# Nanobody mutants against a cyanobacterial anti-sigma regulatory factor

Target, an anti-sigma regulatory factor from Cyanophyceae: MPKHYHLSVNSDLNNLPKVLDWFQQLHPTRVAEQEWLECQIALAEGFTNAVSHAHQSLPPTTPIQLELGIELDHVEIRIWDQGPTFDLRQYLQHHPTFPSQDMGGGRGLLLINRIADNVQYRRIDNCQNCLSIVKYLSLNEPIH

Starting nanobody, numbered sequentially along the chain: EVQLVESGGGLVQAGGSLRLSCVASGISIENNWLAWYRQPPGNERDWVATIFLDYTNYADSVKGRFTVSRDNAKNTLYLQMNSLEPEDTATYYCWDLDDDIWGQGTLVTVSS

Predicted starting complex, target first:
Amino acid sequence: MPKHYHLSVNSDLNNLPKVLDWFQQLHPTRVAEQEWLECQIALAEGFTNAVSHAHQSLPPTTPIQLELGIELDHVEIRIWDQGPTFDLRQYLQHHPTFPSQDMGGGRGLLLINRIADNVQYRRIDNCQNCLSIVKYLSLNEPIH
Amino acid sequence: EVQLVESGGGLVQAGGSLRLSCVASGISIENNWLAWYRQPPGNERDWVATIFLDYTNYADSVKGRFTVSRDNAKNTLYLQMNSLEPEDTATYYCWDLDDDIWGQGTLVTVSS
């Protein structure tokens, strides 16, 4: 059965453990630990991007809205920020899949793109951006 | 040259402890997602533990017995394994998920 969850947190990296614990508590037993870890990594990097880049010039009290959709065959993570517009597709086209360690911010977005099946960043209502991360789940039994 | 090298494996009696090390060279592990996996004889690799910054997470089978940590100054990932059971017998691997690099593994054998 589809399940949908929501968490609102302030734009503060000190909230990262809360975000990750929230996600871990929602782990359905039918989803393999490795697949759930990959989704959790994507969430962490997306949250960090929202705090450190999208909200760079905003107060730390500016909320970040997190949504998690768990379907039969995929997980969707949505991360809402109030930052300026950013062209994720262009960014990914101009950067390597495995960026050098010297690269500053934005390495997390490249990691998300490597592990997720679909990644989109869209401007909504002229005041919000939504990072949408989709990861398809394996149809194989968990005894692998 | 970029590599991860595990060490600290060996033979230990059930109930014993071991500490594994994974030394990275040619890359920095600071700010990377790092994991320990293990491969029991004749089986696939299973996730054991993950560390990112101050966040740690563990497979249910090792929670409370194993502790993952790192020392950024030594560029080294650790796995402290306590209350070892024969089911913990495996080759243990470290993985840098950001760079997609695996170590060669270190064998842990837990005797009953």
């Amino acid at each position: 059965m589809p399940k949908h969850y929501h968490l609102s947190v302030n734009s503060d990296l000190n909230n990262l453990p809360k975000v990750l614990d929230w996600f871990q508590q929602l782990h359905p037993t039918r989803v393999a630990e490795q697949e759930w870890l990959e989704c959790q990594i994507a969430l962490a990097e997306g949250f960090t991007n929202a705090v450190s880049h999208a909200h760079q010039s905003l107060p730390p009290t500016t909320p970040i809205q997190l949504e998690l959709g768990i379907e039969l065959d995929h997980v969707e993570i949505r991360i809402w920020d109030q930052g300026p517009t950013f062209d994720l597709r262009q960014y990914l086209q101009h950067h390597p899949t495995f960026p050098s360690q010297d690269m500053g911010g934005g390495r997390g977005l490249l990691l998300i793109n490597r592990i997720a099946d679909n990644v989109q960043y869209r401007r909504i209502d002229n005041c919000q951006n939504c990072l949408s991360i989709v990861k398809y789940l394996s149809l194989n039994e968990p005894i692998h | 040259e970029v590599q991860l090298v595990e060490s600290g494996g060996g033979l230990v009696q059930a109930g014993g402890s071991l500490r594994l090390s994974c030394v990275a060279s040619g890359i920095s592990i600071e700010n990377n997602w790092l994991a320990w996996y293990r491969q029991p004889p004749g089986n696939e690799r299973d996730w054991v533990a993950t560390i990112f910054l101050d966040y740690t997470n563990y497979a249910d089978s090792v929670k409370g017995r194993f502790t993952v940590s790192r020392d950024n100054a030594k560029n080294t990932l650790y796995l402290q394994m306590n209350s070892l059971e024969p089911e913990d017998t495996a080759t243990y691997y470290c993985w840098d998920l950001d760079d997609d690099i695996w170590g060669q593994g270190t064998l842990v054998t837990v005797s009953s």

All structures and binding effects described here were predicted by computation, and none was measured experimentally.

## 1. N32T + D98A

The N32T + D98A mutant was a poorer predicted binder than the starting nanobody, which remained the incumbent. Binder D98, in CDR3, had formed a salt bridge with target R107 despite lying near the like-charged target E45, while N32, in CDR1, made only marginal contact. Losing that bridge may have mattered, but the mutant could not be placed reliably.

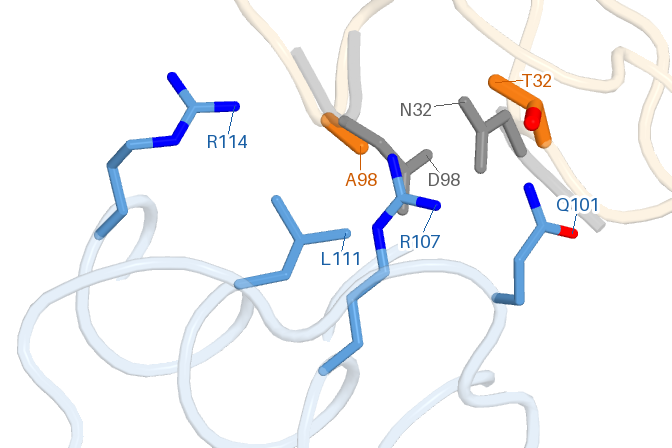
D98A and N32T near target Q101, R107, L111 and R114, with old side chains gray, new ones orange and target residues blue. Here and below, any dashes link polar atoms that lie close in one sampled model; the description keeps to bonds found in a majority of the models.

## 2. S28T + W33F + N57G

S28T + W33F + N57G gave a poorer predicted binder with an uncertain binding mode. In CDR1, S28 had been peripheral, whereas W33 had packed against target I41 and A44 and hydrogen-bonded to E45. Phenylalanine cannot donate that bond, nor could glycine reproduce the one from CDR2 residue N57 to target Q24.

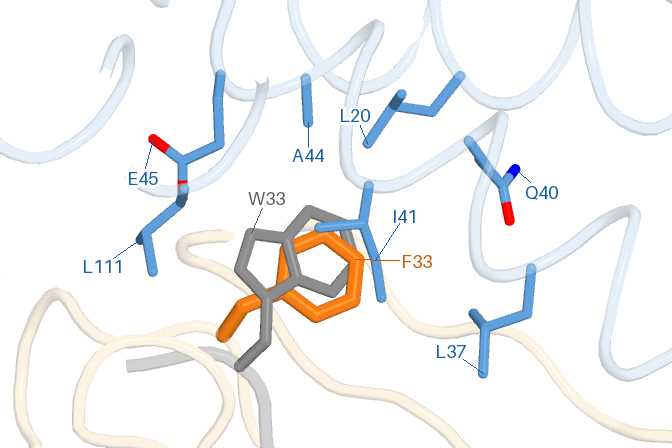
W33F with target residues including I41, A44 and E45.

## 3. L97E + D98Y

As a predicted binder, L97E + D98Y was comparable to the incumbent and was not retained. Binder E97 gained packing against target I41 and L111 and a salt bridge with R114, while Y98 replaced charge repulsion with a hydrogen bond to target E45. However, binder positions 98 and 99 lost their salt bridges with target R107, possibly cancelling the gains.

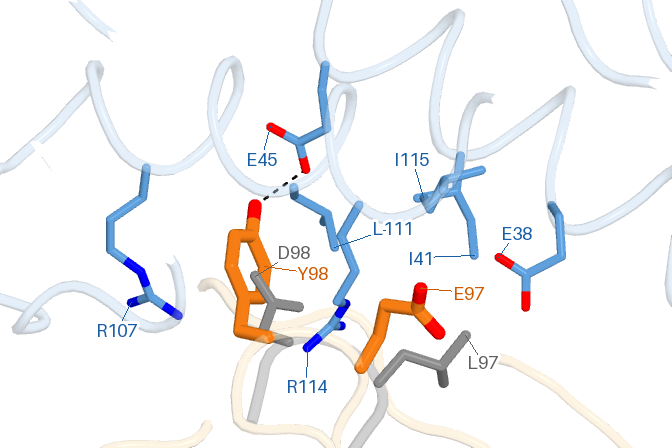
D98Y and L97E beside target I41, E45, R107, L111 and R114.

## 4. Y55F + D99S

Y55F + D99S was a much poorer predicted binder. In CDR2, Y55 had rested against target L20 and Q40 and hydrogen-bonded to the latter, while binder D99 had engaged target Q101 and R107. The changes removed a hydroxyl and a charge, and no dependable structure emerged to show the consequences.

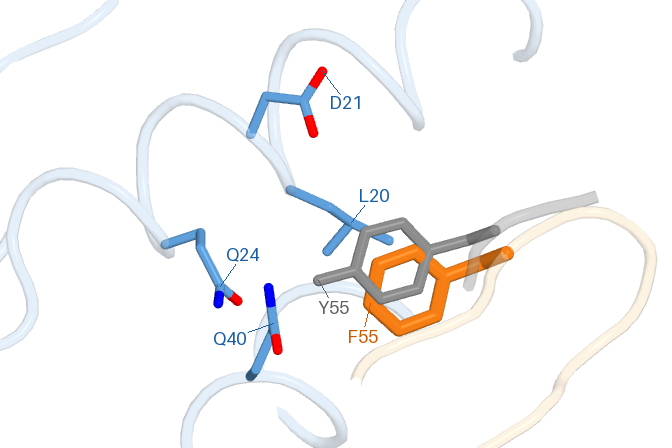
Y55F near target L20, D21, Q24 and Q40.

## 5. N32R + F52L + D99N

Combining N32R + F52L + D99N produced a poorer predicted binder. Its contacts were unresolved, but adding a positive charge and removing a negative one near target R107 was plausibly unfavorable. The CDR2 ring of F52, which had lain against target L16, was also lost.

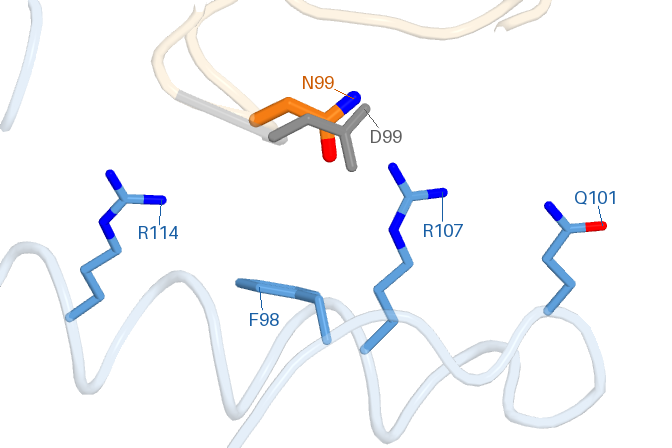
D99N with target F98, Q101, R107 and R114.

## 6. Y55F + L97F

With Y55F + L97F, the nanobody became a poorer predicted binder and lacked a reliable placement. The hydroxyl that bonded to target Q40 was again absent. Binder L97 had bonded to target R114 through its backbone, so its contacts did not reveal what a larger side chain would do.

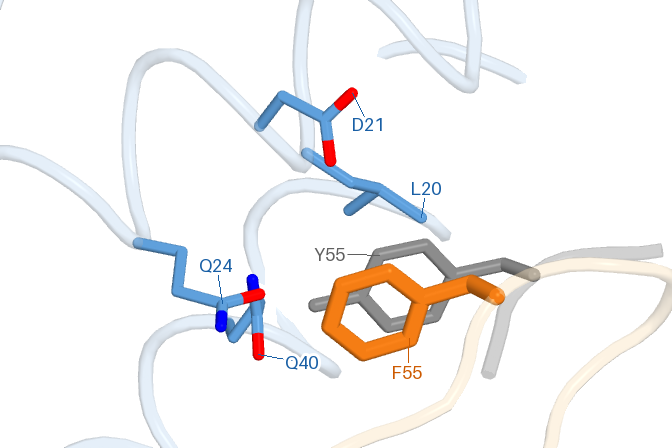
Y55F beside target L20, D21, Q24 and Q40.

## 7. S28T + W33L

S28T + W33L yielded a much poorer predicted binder. Although the new contacts were uncertain, leucine probably could not replace the broad indole over target I41 and A44, and it offered no side-chain donor for target E45.

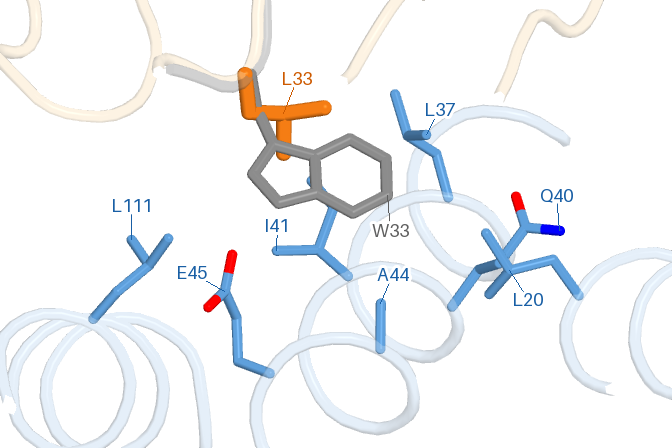
W33L laid onto the earlier design's pose, near target I41, A44 and E45.

## 8. F52Y + D98H

F52Y + D98H was a better predicted binder and became the incumbent. Binder Y52 preserved the contact with target L16. H98 gave up the salt bridge with target R107 but hydrogen-bonded to target E45, packed against L111 and kept the backbone bond to R114. Relief of repulsion near E45 was a likely contributor, although neither change was tested alone.

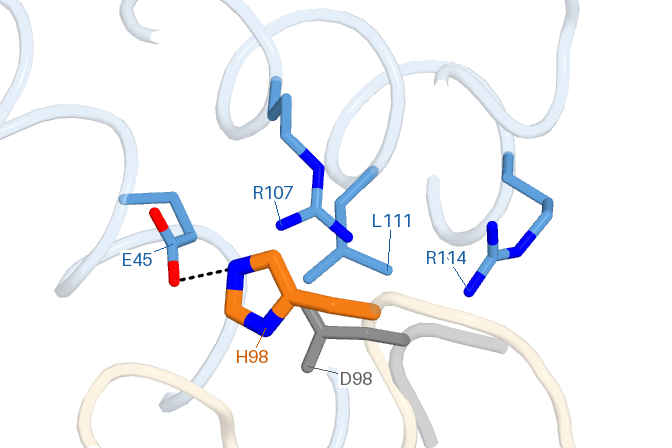
D98H among target E45, R107, L111 and R114.

## 9. Y55Q + L97Q

Relative to the new incumbent, Y55Q + L97Q was a far poorer predicted binder, with no trustworthy complex. Glutamine can form hydrogen bonds, but at binder position 55 it presumably substituted badly for a rigid ring against target L20 and Q40. The share of L97Q was unknown.

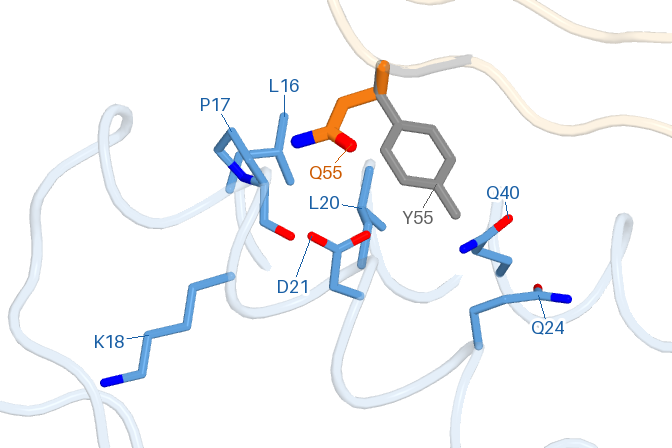
Y55Q superimposed on the earlier design's pose, near target P17, L20 and Q40.

## 10. Y55F + Y58N + D99S

Y55F + Y58N + D99S made a poorer predicted binder. Binder F55 still lay against target L20 and Q40 but lost the hydrogen bond, and S99 no longer engaged target Q101 or R107. In CDR2, N58 merely grazed target E33. New packing of binder L97 against target I41, and binder D100 against target R114, apparently did not compensate.

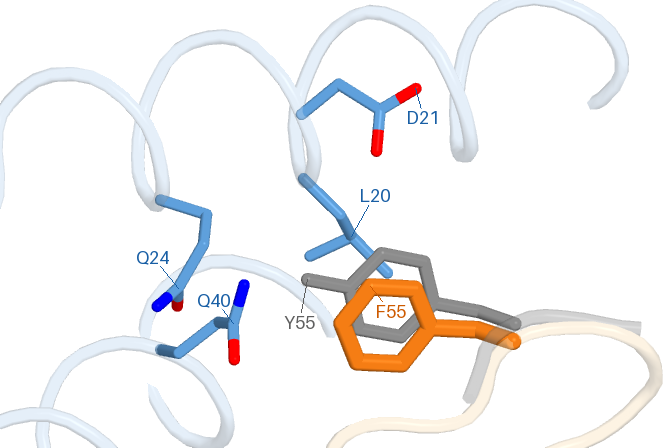
Y55F with target L20, D21, Q24 and Q40.

## 11. N32D + Y52L

N32D + Y52L gave a better predicted binder, and both changes were carried forward. Binder D32 turned a marginal contact with target R107 into a salt bridge, and binder D100 gained one with target R114. These charge pairs may have outweighed the looser contact of L52 with target L16 and the lost backbone bond from binder H98 to R114.

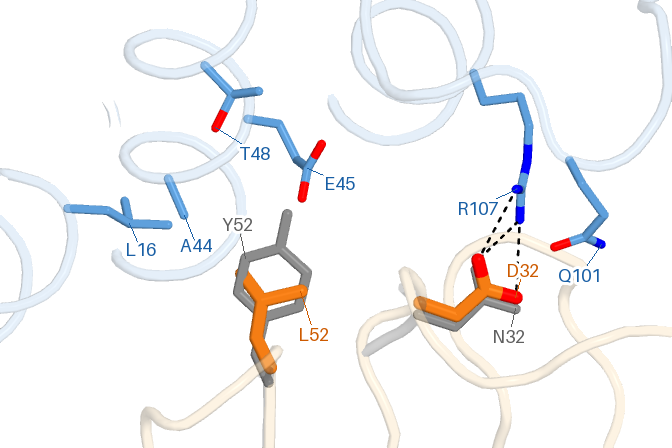
Y52L and N32D near target L16, A44, E45 and R107.

## 12. D32R + Y55S + D100S

The D32R + Y55S + D100S mutant was a much poorer predicted binder and could not be positioned with confidence. It removed the acidic partners just gained by target R107 and R114, along with the ring covering target L20. Any of these losses could have contributed.

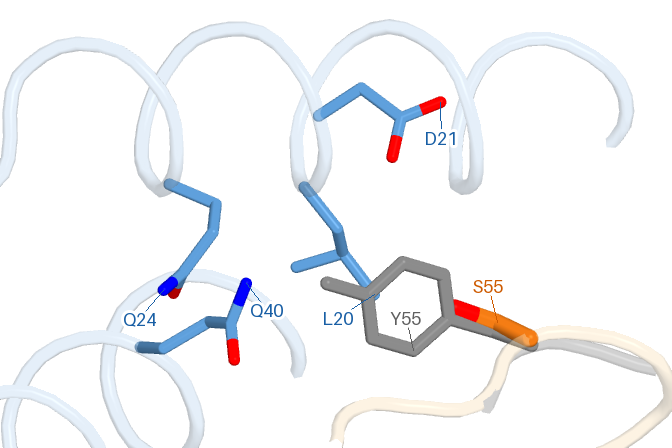
Y55S laid onto the earlier design's pose, beside target L20, D21, Q24 and Q40.

## 13. W33Y + L52I + Y55G

W33Y + L52I + Y55G resulted in a far poorer predicted binder of uncertain geometry. Binder L52 had made little contact, whereas W33 and Y55 had together covered target L20, Q40, I41, A44 and E45. Shrinking one aromatic side chain and deleting the other probably disrupted that packing.

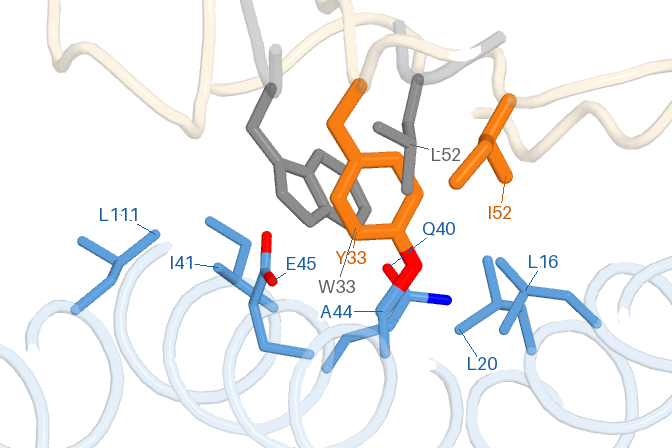
W33Y and L52I near target L16, L20, I41, A44 and E45.

## 14. L52Y + L97A + D99Y

L52Y + L97A + D99Y was a better predicted binder and replaced the incumbent. The restored Y52 packed against target L16, A44 and E45 and hydrogen-bonded to E45 and T48. Binder A97 lost packing against target I41 and L111 but kept its backbone bond to R114. Binder Y99 exchanged a salt bridge with target R107 for a hydrogen bond to the backbone of target P99.

Elsewhere, binder W33 lost target E45 and gained Q40, binder T50 left target L37, and binder L53 and Y55 reached target L16 and P17, respectively. Closer seating of CDR2 may explain the gain, but no single change could be credited.

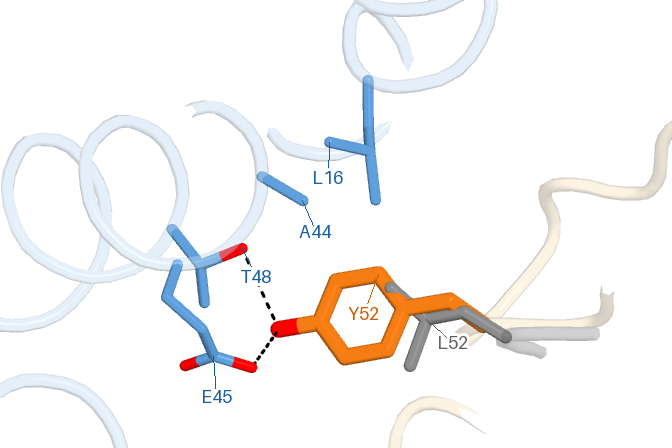
L52Y among target L16, A44, E45 and T48.

## 15. D32P + Y52V + N57E

Introducing D32P + Y52V + N57E left a much poorer predicted binder with unresolved contacts. Proline could not pair with target R107, and valine could not reproduce the hydrogen bonds to target E45 and T48. Binder N57 had by then only brushed target Q24.

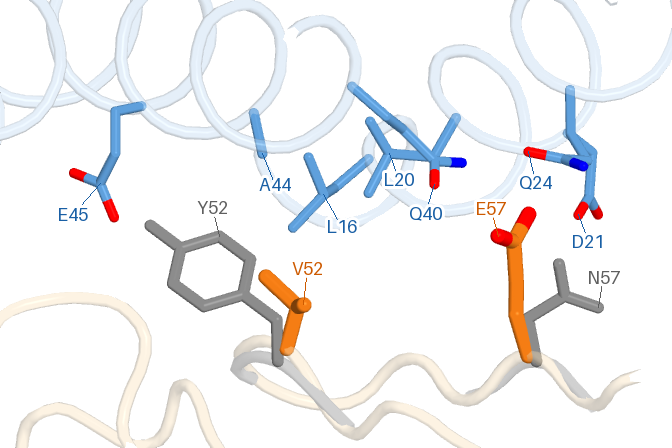
Y52V and N57E overlaid on the earlier design's pose, near target L16, Q24, A44 and E45.

## 16. N31I + Y55A + D100N

N31I + Y55A + D100N was a poorer predicted binder. Binder A55 contacted target L16 and P17 but lost the packing against L20 and the bond to Q40. Binder N100 kept only slight contact with target R114, and CDR1 position 31 stayed peripheral.

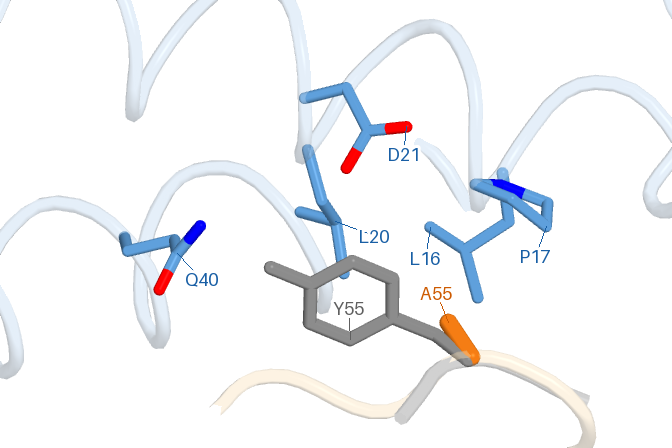
Y55A beside target L16, P17, L20, D21 and Q40.

## 17. Y52L + D54S + Y55K

Y52L + D54S + Y55K proved a far poorer predicted binder, without a credible placement. Binder D54 had scarcely reached target P17, so losing both CDR2 tyrosines, with their packing and their bonds to target Q40, E45 and T48, was the likelier cause.

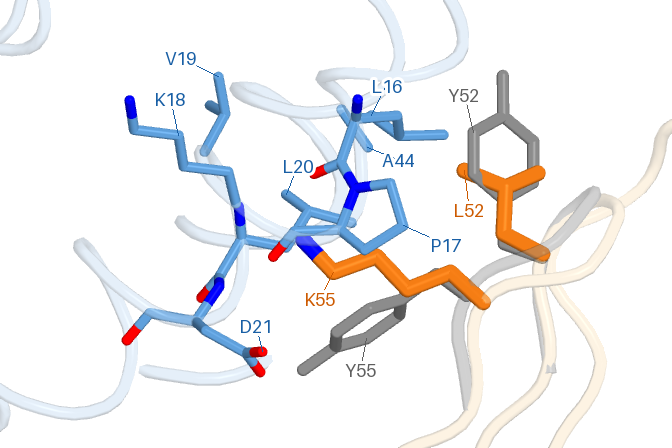
Y52L and Y55K laid onto the earlier design's pose, near target L16, P17, L20 and A44.

## Final design and target preferences

Mutant 14 was the best overall and a much better predicted binder than the starting nanobody, from which it differed by N32D + F52Y + L97A + D98H + D99Y. Its interface was modelled with confidence.

Final sequence: EVQLVESGGGLVQAGGSLRLSCVASGISIENDWLAWYRQPPGNERDWVATIYLDYTNYADSVKGRFTVSRDNAKNTLYLQMNSLEPEDTATYYCWDAHYDIWGQGTLVTVSS

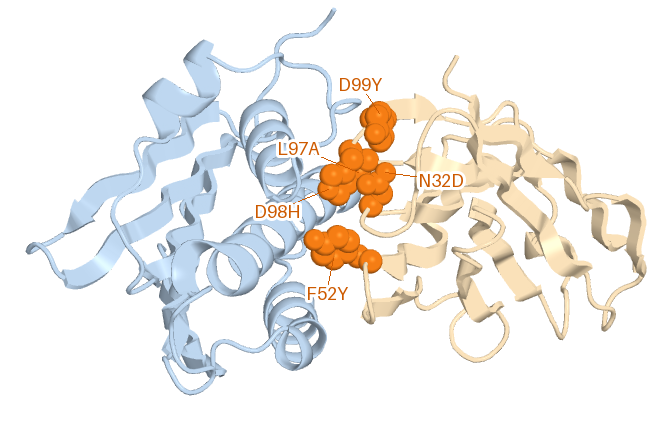
The final complex, with the target pale blue, the binder pale orange and side chains that differ from the start as orange spheres.

The predictions favored aromatic side chains across the target's helices: binder W33 against target L20, L37, I41 and A44, and binder Y55 against target P17 and L20, with a hydrogen bond to Q40. Framework Y37 and W47 extended the interface to target E33, Q34 and L37. Tyrosine at binder position 52 supplied both packing and hydrogen bonds, although leucine also appeared in an improved mutant.

Among the charged target residues, the favored arrangement paired R107 with an acid at binder position 32 and E45 with a hydrogen-bonding ring such as binder H98. Target R114 was held by the CDR3 backbone and binder D100, with alanine sufficient at position 97. The predictions argued against arginine at binder position 32 and, most consistently, against replacing W33 or Y55, although those changes were always accompanied by others.